The target is a bacterial methylglyoxal synthase: MNIALIAHDAKKKLMQNFCIAYRGILSKNDLYATGTTGRLIEEVTNLSVHKYLAGHLGGAQQLGAAIEHNEIDLVIFLRDPLTVKSHEPDVNNVMTLCDMHNIPVATNLASAELLIKSLDRGDLEWREMYK

The starting design is an 80-residue minibinder: DEAERIFEMIDELDRMTDPAEARRLMRETLRAIRRYARKARADPDVTENDLANVQLRIGALDALAEKLGDPDIQRGLRQI

Predicted starting complex, target first:
Amino acid sequence: MNIALIAHDAKKKLMQNFCIAYRGILSKNDLYATGTTGRLIEEVTNLSVHKYLAGHLGGAQQLGAAIEHNEIDLVIFLRDPLTVKSHEPDVNNVMTLCDMHNIPVATNLASAELLIKSLDRGDLEWREMYK
Amino acid sequence: DEAERIFEMIDELDRMTDPAEARRLMRETLRAIRRYARKARADPDVTENDLANVQLRIGALDALAEKLGDPDIQRGLRQI
């Protein structure tokens, strides 16, 4: 399964800890992230992450295109609900793109944990019917 | 530090093939998570990130306990 990992700056440490905690599941899947988030994940895990450009250099648009073309199966977007920065990825745009293809998206840790466990049980295998 | 030791035990459990050894390590991991959670609840300066780090450890051990069919560990985690 193709998993996109996105985190606002304030949540990048939480994303690192999430990937450490669930490394056993994540290593069985293909991982995609913006350049900054991908490097941070690789610094604390032995996971292999496909890295787009840094988010402020067009990486968010590259990931958005992958979602729009139905190439991503699960999105984990650890958002900062207090962010006012325009340079950070827009969660509403990501959610809209996911809705176009019925792609599950988590915007907080509790949702991310539920979705990653569900993915590992095979609950997203129906997506292979439509690829 | 206890937070890091819990992650190390989770990683070891993920690689472990002997069911009896895995059950012993899961019980040890559960005890460590309980201590970690108690420290966080007792800390008047606890942050949302601190609580998220407790939740991560609970969730990760719960996933392993479900796969290995250990309902006692899952029940112990729900009591934290």
């Amino acid at each position: 399964m193709n998993i996109a990992l996105i985190a606002h700056d304030a949540k990048k440490k939480l994303m690192q800890n999430f990937c450490i905690a669930y490394r056993g599941i994540l290593s069985k899947n293909d991982l995609y992230a913006t350049g900054t988030t991908g490097r941070l994940i690789e610094e604390v895990t032995n996971l292999s992450v496909h890295k787009y450009l840094a988010g402020h250099l067009g990486g968010a648009q590259q990931l958005g295109a992958a979602i729009e073309h139905n190439e991503i199966d699960l999105v984990i977007f650890l958002r900062d609900p207090l962010t006012v920065k325009s340079h950070e990825p827009d969660v509403n745009n990501v959610m809209t793109l996911c809705d176009m293809h019925n792609i599950p998206v988590a915007t907080n840790l509790a949702s991310a944990e539920l979705l990653i466990k569900s993915l590992d049980r095979g609950d997203l295998e129906w997506r292979e019917m439509y690829k | 530090d206890e937070a890091e030791r819990i992650f190390e035990m989770i990683d070891e459990l993920d690689r472990m093939t002997d069911p009896a050894e895995a059950r012993r390590l899961m019980r040890e991991t559960l005890r460590a998570i309980r201590r970690y959670a108690r420290k966080a609840r007792a800390d008047p300066d606890v942050t949302e990130n601190d609580l998220a780090n407790v939740q991560l450890r609970i969730g990760a051990l719960d996933a392993l306990a479900e796969k290995l069919g250990d309902p006692d560990i899952q029940r112990g985690l729900r009591q934290i």

The site is a helical surface on the target, where a largely nonpolar patch of Phe18, Ile20, Ala21, Tyr22 and Leu109 is bordered by Asn17 and the charged Glu113, Lys117, Asp120 and Arg121. The binder meets it mainly through helix 3, with Phe7 reaching in from helix 1. Every structure and every effect on binding described here comes from a computational model, not from measurement. Each trial modifies the best design so far, the incumbent, and is judged against it.

## Trial 1: positions 55 and 67

Once glutamine 55 to histidine and lysine 67 to methionine are in the sequence, predicted affinity is lower. The binder's Gln55 hydrogen-bonds to the target's Glu113, and its Lys67 forms a salt bridge with Asp120, albeit near the like-charged Lys28. Methionine cannot make that bridge, but the variant has no reliable pose and the two effects cannot be separated.

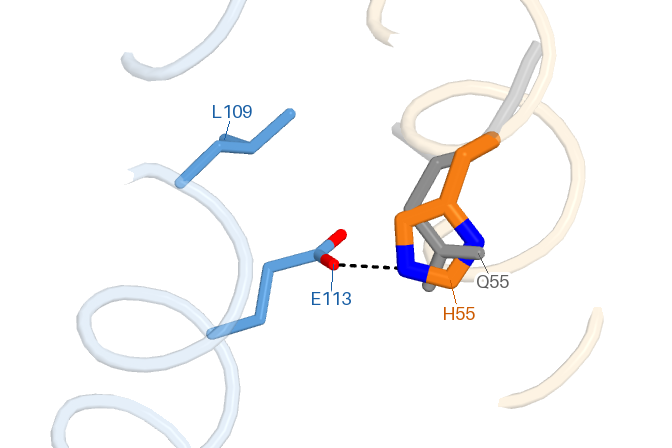
Glutamine 55 to histidine near the target's Leu109 and Glu113, with the old side chain gray, the new one orange and target residues blue. In every panel, a dashed line is a polar contact in that particular model; the text goes by what most predictions agree on, which may be fewer bonds.

## Trial 2: positions 59, 62 and 66

Binding under glycine 59 to aspartate, aspartate 62 to tyrosine and glutamate 66 to tyrosine is predicted to be severely impaired. Gly59 makes backbone hydrogen bonds with the target's Tyr22 and Lys117, while the two binder acids pair with Lys117 and Arg121. Removing those charges while adding a side chain at a close approach could all contribute, and the model cannot place the variant with confidence.

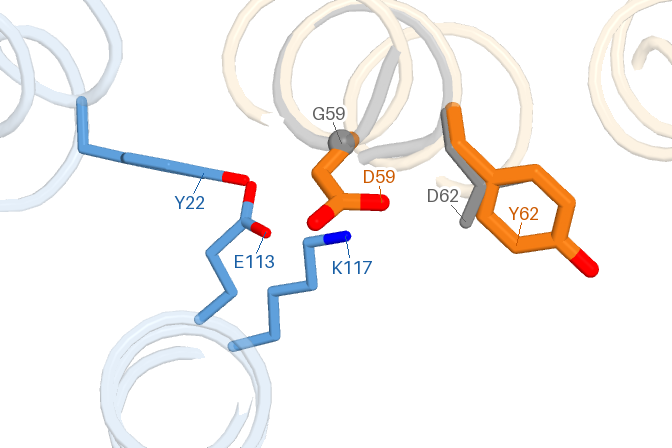
Glycine 59 to aspartate and aspartate 62 to tyrosine, laid onto the incumbent's pose beside the target's Tyr22, Glu113 and Lys117.

## Trial 3: position 60

When alanine 60 to leucine is introduced into the incumbent, modelled binding is weakened. This helix 3 alanine sits against the target's Ala21 and Tyr22, with a backbone hydrogen bond to the latter. The variant's pose is uncertain, but leucine is probably too large for so snug a spot.

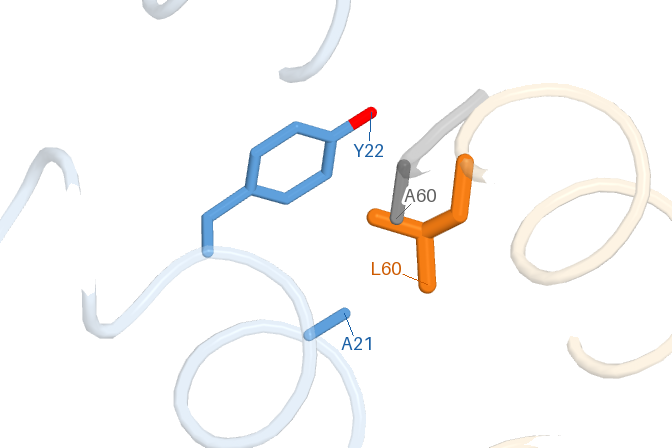
Alanine 60 to leucine beside the target's Ala21 and Tyr22.

## Trial 4: position 7

With phenylalanine 7 to lysine in the sequence, affinity is expected to be lower. The ring lies across the target's Asn17, Ile20 and Ala21. A flexible, charged lysine is presumably a poor cover for that mostly nonpolar surface, and no convincing complex emerges.

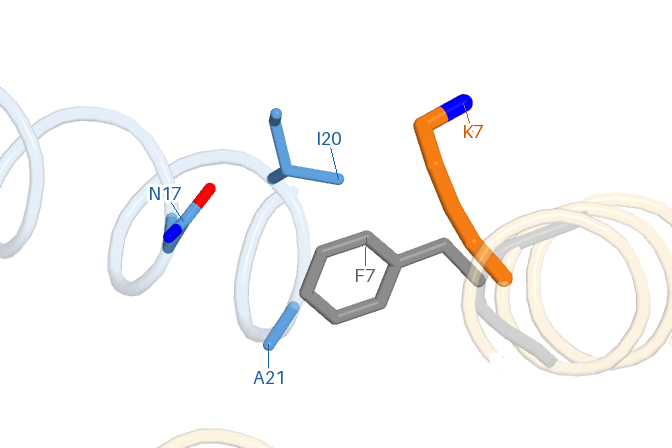
Phenylalanine 7 to lysine with the target's Asn17, Ile20 and Ala21.

## Trial 5: position 63

Predicted binding under alanine 63 to serine is essentially preserved. Either small side chain rests against the target's Lys117, and the hydroxyl finds no hydrogen-bond partner on the target. With nothing gained, the incumbent keeps its alanine.

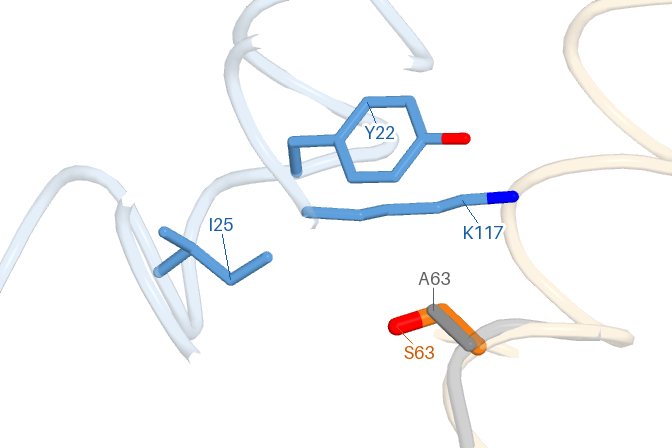
Alanine 63 to serine near the target's Tyr22, Ile25 and Lys117.

## Trial 6: position 56

When leucine 56 to glutamate is introduced, computed binding is greatly weakened. Leu56 nestles among the target's Asn17, Phe18, Ala21, Tyr22 and Leu109. The variant lacks a dependable pose, likely because burying a carboxylate here strips it of water without offering a countercharge.

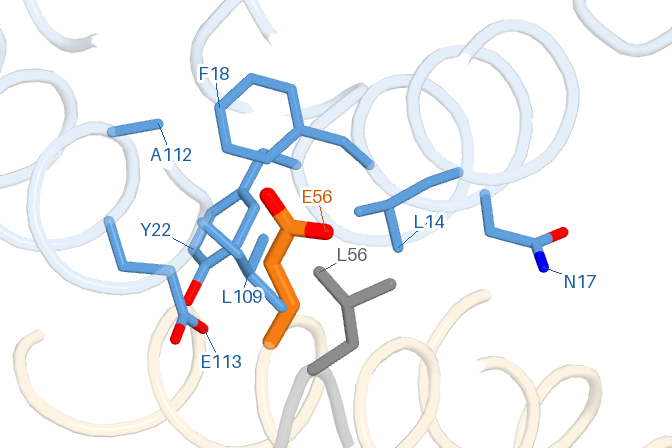
Leucine 56 to glutamate, laid onto the incumbent's pose among target residues including Phe18, Tyr22, Leu109 and Glu113.

## Trial 7: position 56

Once leucine 56 to asparagine is in place, predicted affinity is far lower. Asparagine is neutral and branches like leucine, yet the model again fails to settle on a complex. Charge alone therefore seems not to explain the glutamate result: the pocket around the target's Phe18, Tyr22 and Leu109 appears to need a hydrophobic occupant.

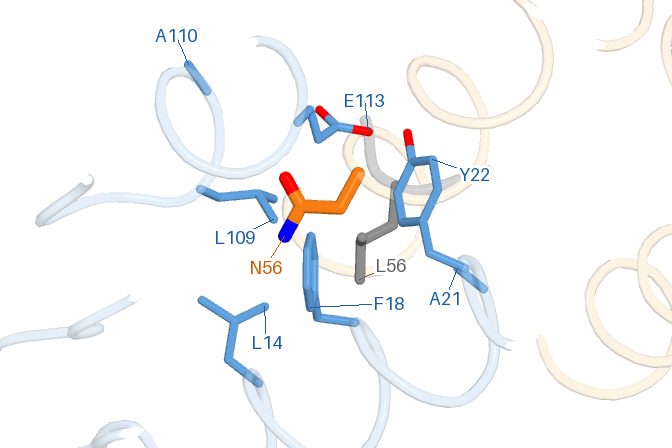
Leucine 56 to asparagine, laid onto the incumbent's pose among target residues including Phe18, Ala21, Tyr22 and Leu109.

## Trial 8: position 62

Binding under aspartate 62 to tryptophan is predicted to be impaired. The substitution trades a salt bridge to the target's Lys117 for a bulky, uncharged ring. Without a trustworthy pose, we cannot tell whether the lost charge or the added bulk matters more.

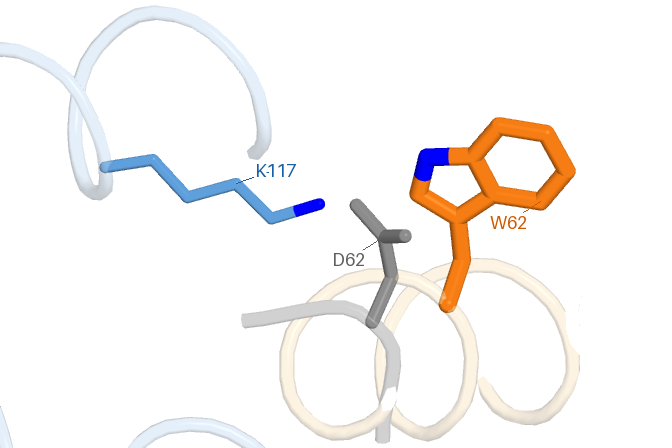
Aspartate 62 to tryptophan beside the target's Lys117.

## Trial 9: position 63

When alanine 63 to tyrosine is introduced, modelled binding is greatly improved. Where alanine reaches only the target's Lys117, tyrosine also lies against Ile25 and Asp120 and hydrogen-bonds to that aspartate. Serine offered a hydroxyl too, so the gain likely comes from the ring's surface and reach. The binder's Asp62 loses its bridge to Lys117, which is evidently dispensable in this setting. Tyr63 is carried forward.

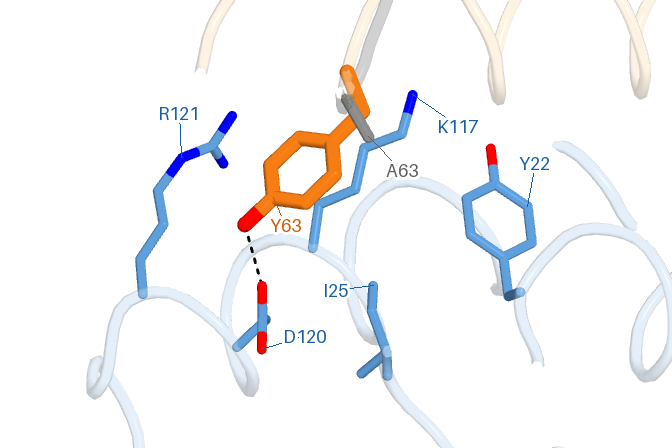
Alanine 63 to tyrosine among the target's Tyr22, Ile25, Lys117, Asp120 and Arg121.

## Trial 10: position 4

With glutamate 4 to arginine in the sequence, predicted affinity is higher. Neither residue at this helix 1 position touches the target consistently, and the only new feature, the binder's Arg15 approaching the target's Arg23, brings like charges together. The contacts do not explain the gain, but Arg4 joins the incumbent.

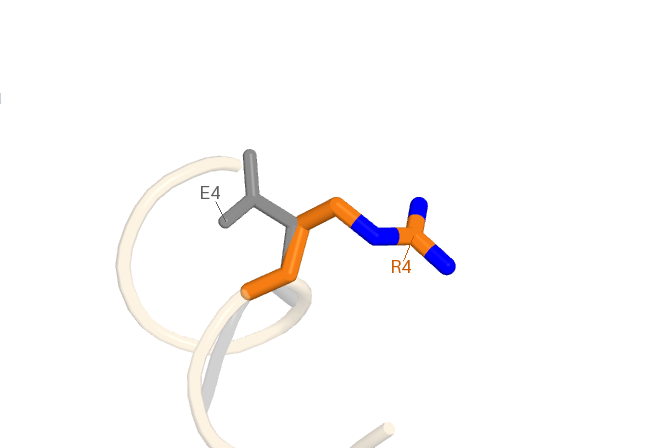
Glutamate 4 to arginine, with no target residue close enough to draw.

## Trial 11: position 8

Computed binding under glutamate 8 to tyrosine is severely impaired. Position 8, also on helix 1, has no persistent contact with the target before or after, so the interface offers no explanation. The incumbent stands.

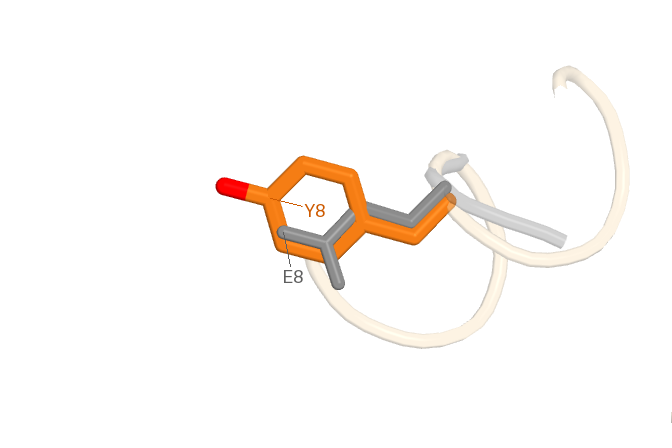
Glutamate 8 to tyrosine, with no target residue within drawing range.

## Trial 12: positions 7 and 16

When phenylalanine 7 to alanine and methionine 16 to isoleucine are introduced, predicted binding is much weakened. Alanine only grazes the target's Ile20, giving up the ring's contact with Asn17 and Ala21, while loop position 16 stays off the interface. Helix 3 gains contacts with the target's Glu113 and Arg121 but loses others with Lys11, Leu14 and Tyr22. The missing ring is the likelier cause, given the lysine result, though it is not isolated here.

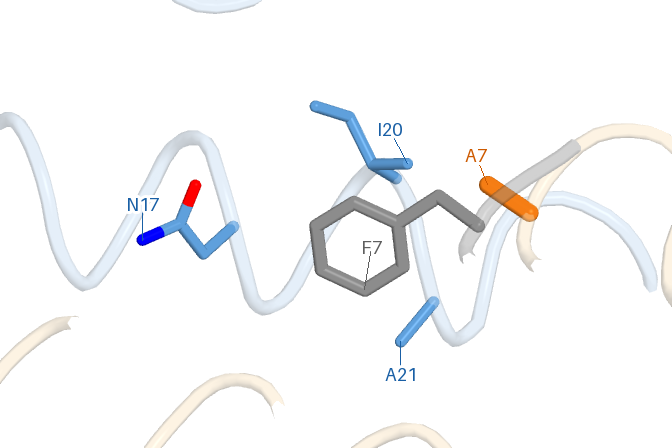
Phenylalanine 7 to alanine with the target's Asn17, Ile20 and Ala21.

## Trial 13: positions 8, 57 and 68

Once glutamate 8 to tyrosine, arginine 57 to leucine and leucine 68 to arginine are in the sequence, affinity is expected to be higher. Tyr8 now rests on the target's Ile20 and hydrogen-bonds to the backbone of Val44. The binder's Arg4 also engages, lying against Ile20 and hydrogen-bonding to Gln16 and Asn17. In exchange, the binder's Gly59 loses its bond to Tyr22, and its Tyr63 leaves Ile25.

Positions 57 and 68 on helix 3 make no lasting target contact, yet Tyr8 fared badly without these changes. They may alter how the binder's helices sit, letting helix 1 engage. The gain belongs to the combination, and all three are kept.

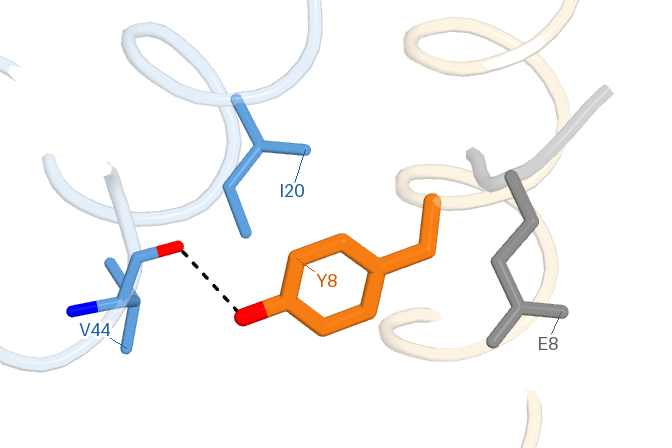
Glutamate 8 to tyrosine beside the target's Ile20 and Val44.

## Trial 14: positions 28 and 70

Binding under glutamate 28 to arginine and aspartate 70 to asparagine is predicted to be improved. These positions, on helix 2 and in a loop, remain clear of the target. Both substitutions make the binder more positive, but the contacts reveal no cause and neither can be credited alone. Both enter the incumbent.

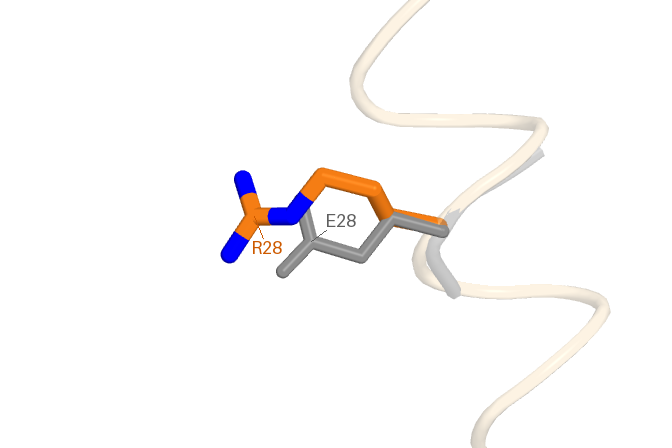
Glutamate 28 to arginine, with no target residue near enough to show.

## Trial 15: position 11

When aspartate 11 to glutamine is introduced, modelled binding is weakened. The helix 1 aspartate forms a salt bridge with the target's Arg23, whereas glutamine merely leans on Arg23 and Ile20. The binder's Asp14 and Arg15 also let go of Arg23, and its Glu48 of Lys11. The charge at position 11 seems to organize this edge of the interface.

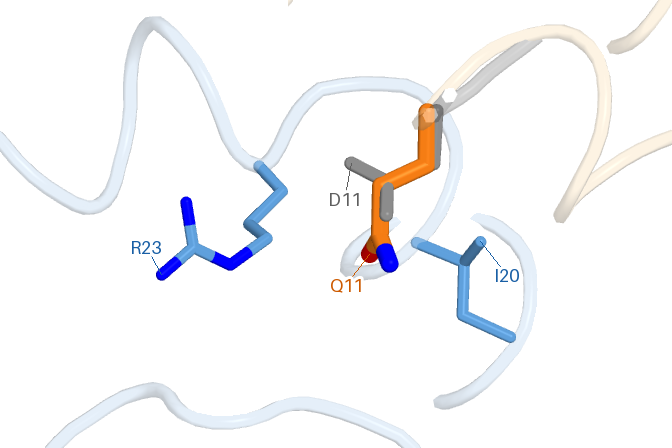
Aspartate 11 to glutamine beside the target's Ile20 and Arg23.

## Trial 16: positions 49, 53 and 67

With asparagine 49 to alanine, asparagine 53 to leucine and lysine 67 to serine in place, predicted affinity is far lower. Ala49 gives up hydrogen bonds to the target's Lys11 and Ala10 backbone, Leu53 touches Asn17 without bonding to it, and Ser67 forfeits the bridge to Asp120. The binder's Glu48 and Ala52 also part from Lys11 and Leu14. Polar anchors vanish along helix 3, and the blame cannot be divided among them.

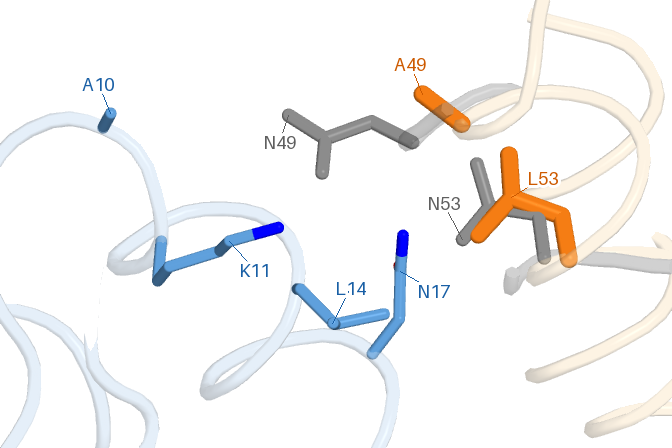
Asparagine 53 to leucine and asparagine 49 to alanine near the target's Ala10, Lys11, Leu14 and Asn17.

## Trial 17: position 4

Computed binding under arginine 4 to glutamate is impaired. The restored glutamate finds a salt bridge with the target's Lys13 but surrenders arginine's contacts with Gln16, Asn17 and Ile20. The binder's Asp14 and Asn49 also lose their bonds to Arg23 and Lys11, while Tyr63 picks up contact with Arg121. Arginine is again preferred, here plausibly because it combines hydrogen bonding with a long stem that can pack.

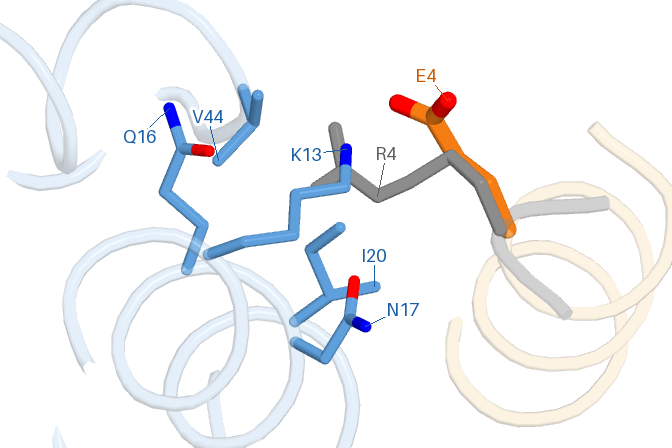
Arginine 4 to glutamate near the target's Lys13, Gln16, Asn17, Ile20 and Val44.

## Trial 18: positions 8, 59 and 63

When tyrosine 8 to isoleucine, glycine 59 to tyrosine and tyrosine 63 to tryptophan are introduced, predicted binding is greatly weakened. Ile8 scarcely reaches the target's Ile20 and has no hydroxyl for Val44. Tyr59 meets Glu113 in place of glycine's backbone bond to Lys117, and Trp63 contacts Tyr22, Ile25 and Lys117 but not Asp120. The binder's Ala60 also leaves Tyr22, and its Lys67 leaves Asp120. The added bulk may pry helix 3 away, though no substitution is isolated.

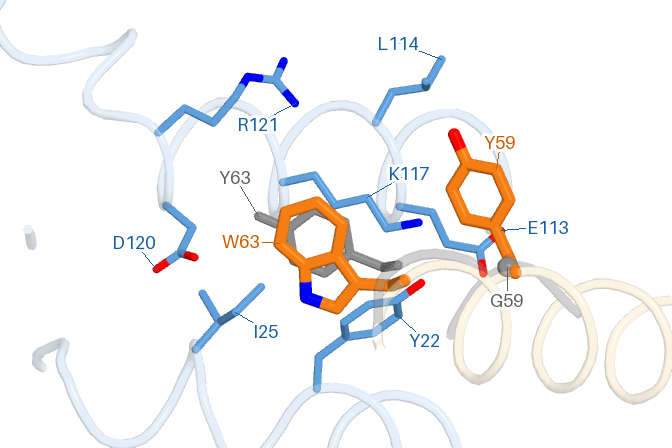
Tyrosine 63 to tryptophan and glycine 59 to tyrosine among target residues including Tyr22, Glu113, Lys117 and Asp120.

## Trial 19: position 49

Once asparagine 49 to glutamine is in the sequence, expected affinity is far lower. Asparagine hydrogen-bonds to the target's Ala10 backbone and Lys11, while glutamine just brushes Lys13 and Leu14. Further along, the binder's Tyr63 stops packing against Asp120. The amide is the same, so an extra methylene apparently suffices to put it out of register.

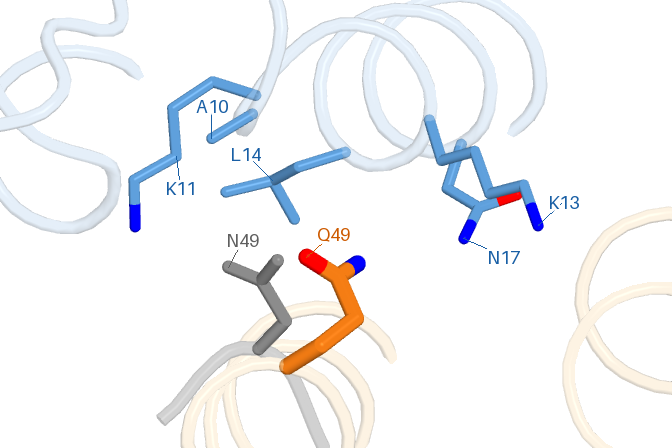
Asparagine 49 to glutamine near the target's Ala10, Lys11, Lys13, Leu14 and Asn17.

## What the target wants

The best design is the incumbent from trial 14: DEARRIFYMIDELDRMTDPAEARRLMRRTLRAIRRYARKARADPDVTENDLANVQLLIGALDYLAEKRGNPDIQRGLRQI

It carries Arg4, Tyr8, Arg28, Leu57, Tyr63, Arg68 and Asn70, has a confidently modelled interface, and is predicted to bind far better than the starting design.

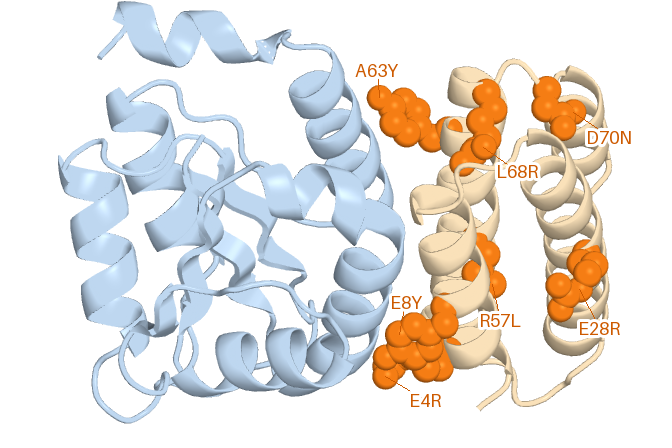
The final complex, with the target pale blue, the binder pale orange and side chains that differ from the start as orange spheres.

The predictions favor a hydrophobic center: leucine at binder position 56 in the pocket of the target's Phe18, Tyr22 and Leu109, and phenylalanine at 7 over Ile20 and Ala21. Alongside, they favor a small residue at 60, probably glycine at 59, and a tyrosine at 63 that spans the target's Lys117 and bonds to Asp120.

Around that center they favor closely fitted polar groups: asparagine at 49 for the target's Ala10 and Lys11, aspartate at 11 for Arg23, and arginine at 4 for Gln16 and Asn17. The binder's Asn53, Glu66 and Lys67 also have matching partners, though they were changed only in combination. Tyrosine at 8 is favored only in company with Leu57 and Arg68.

The things to avoid, on these predictions, are polar residues at 56, loss of the ring at 7, bulk at 60 or 62, neutralizing 11, and lengthening the side chain at 49.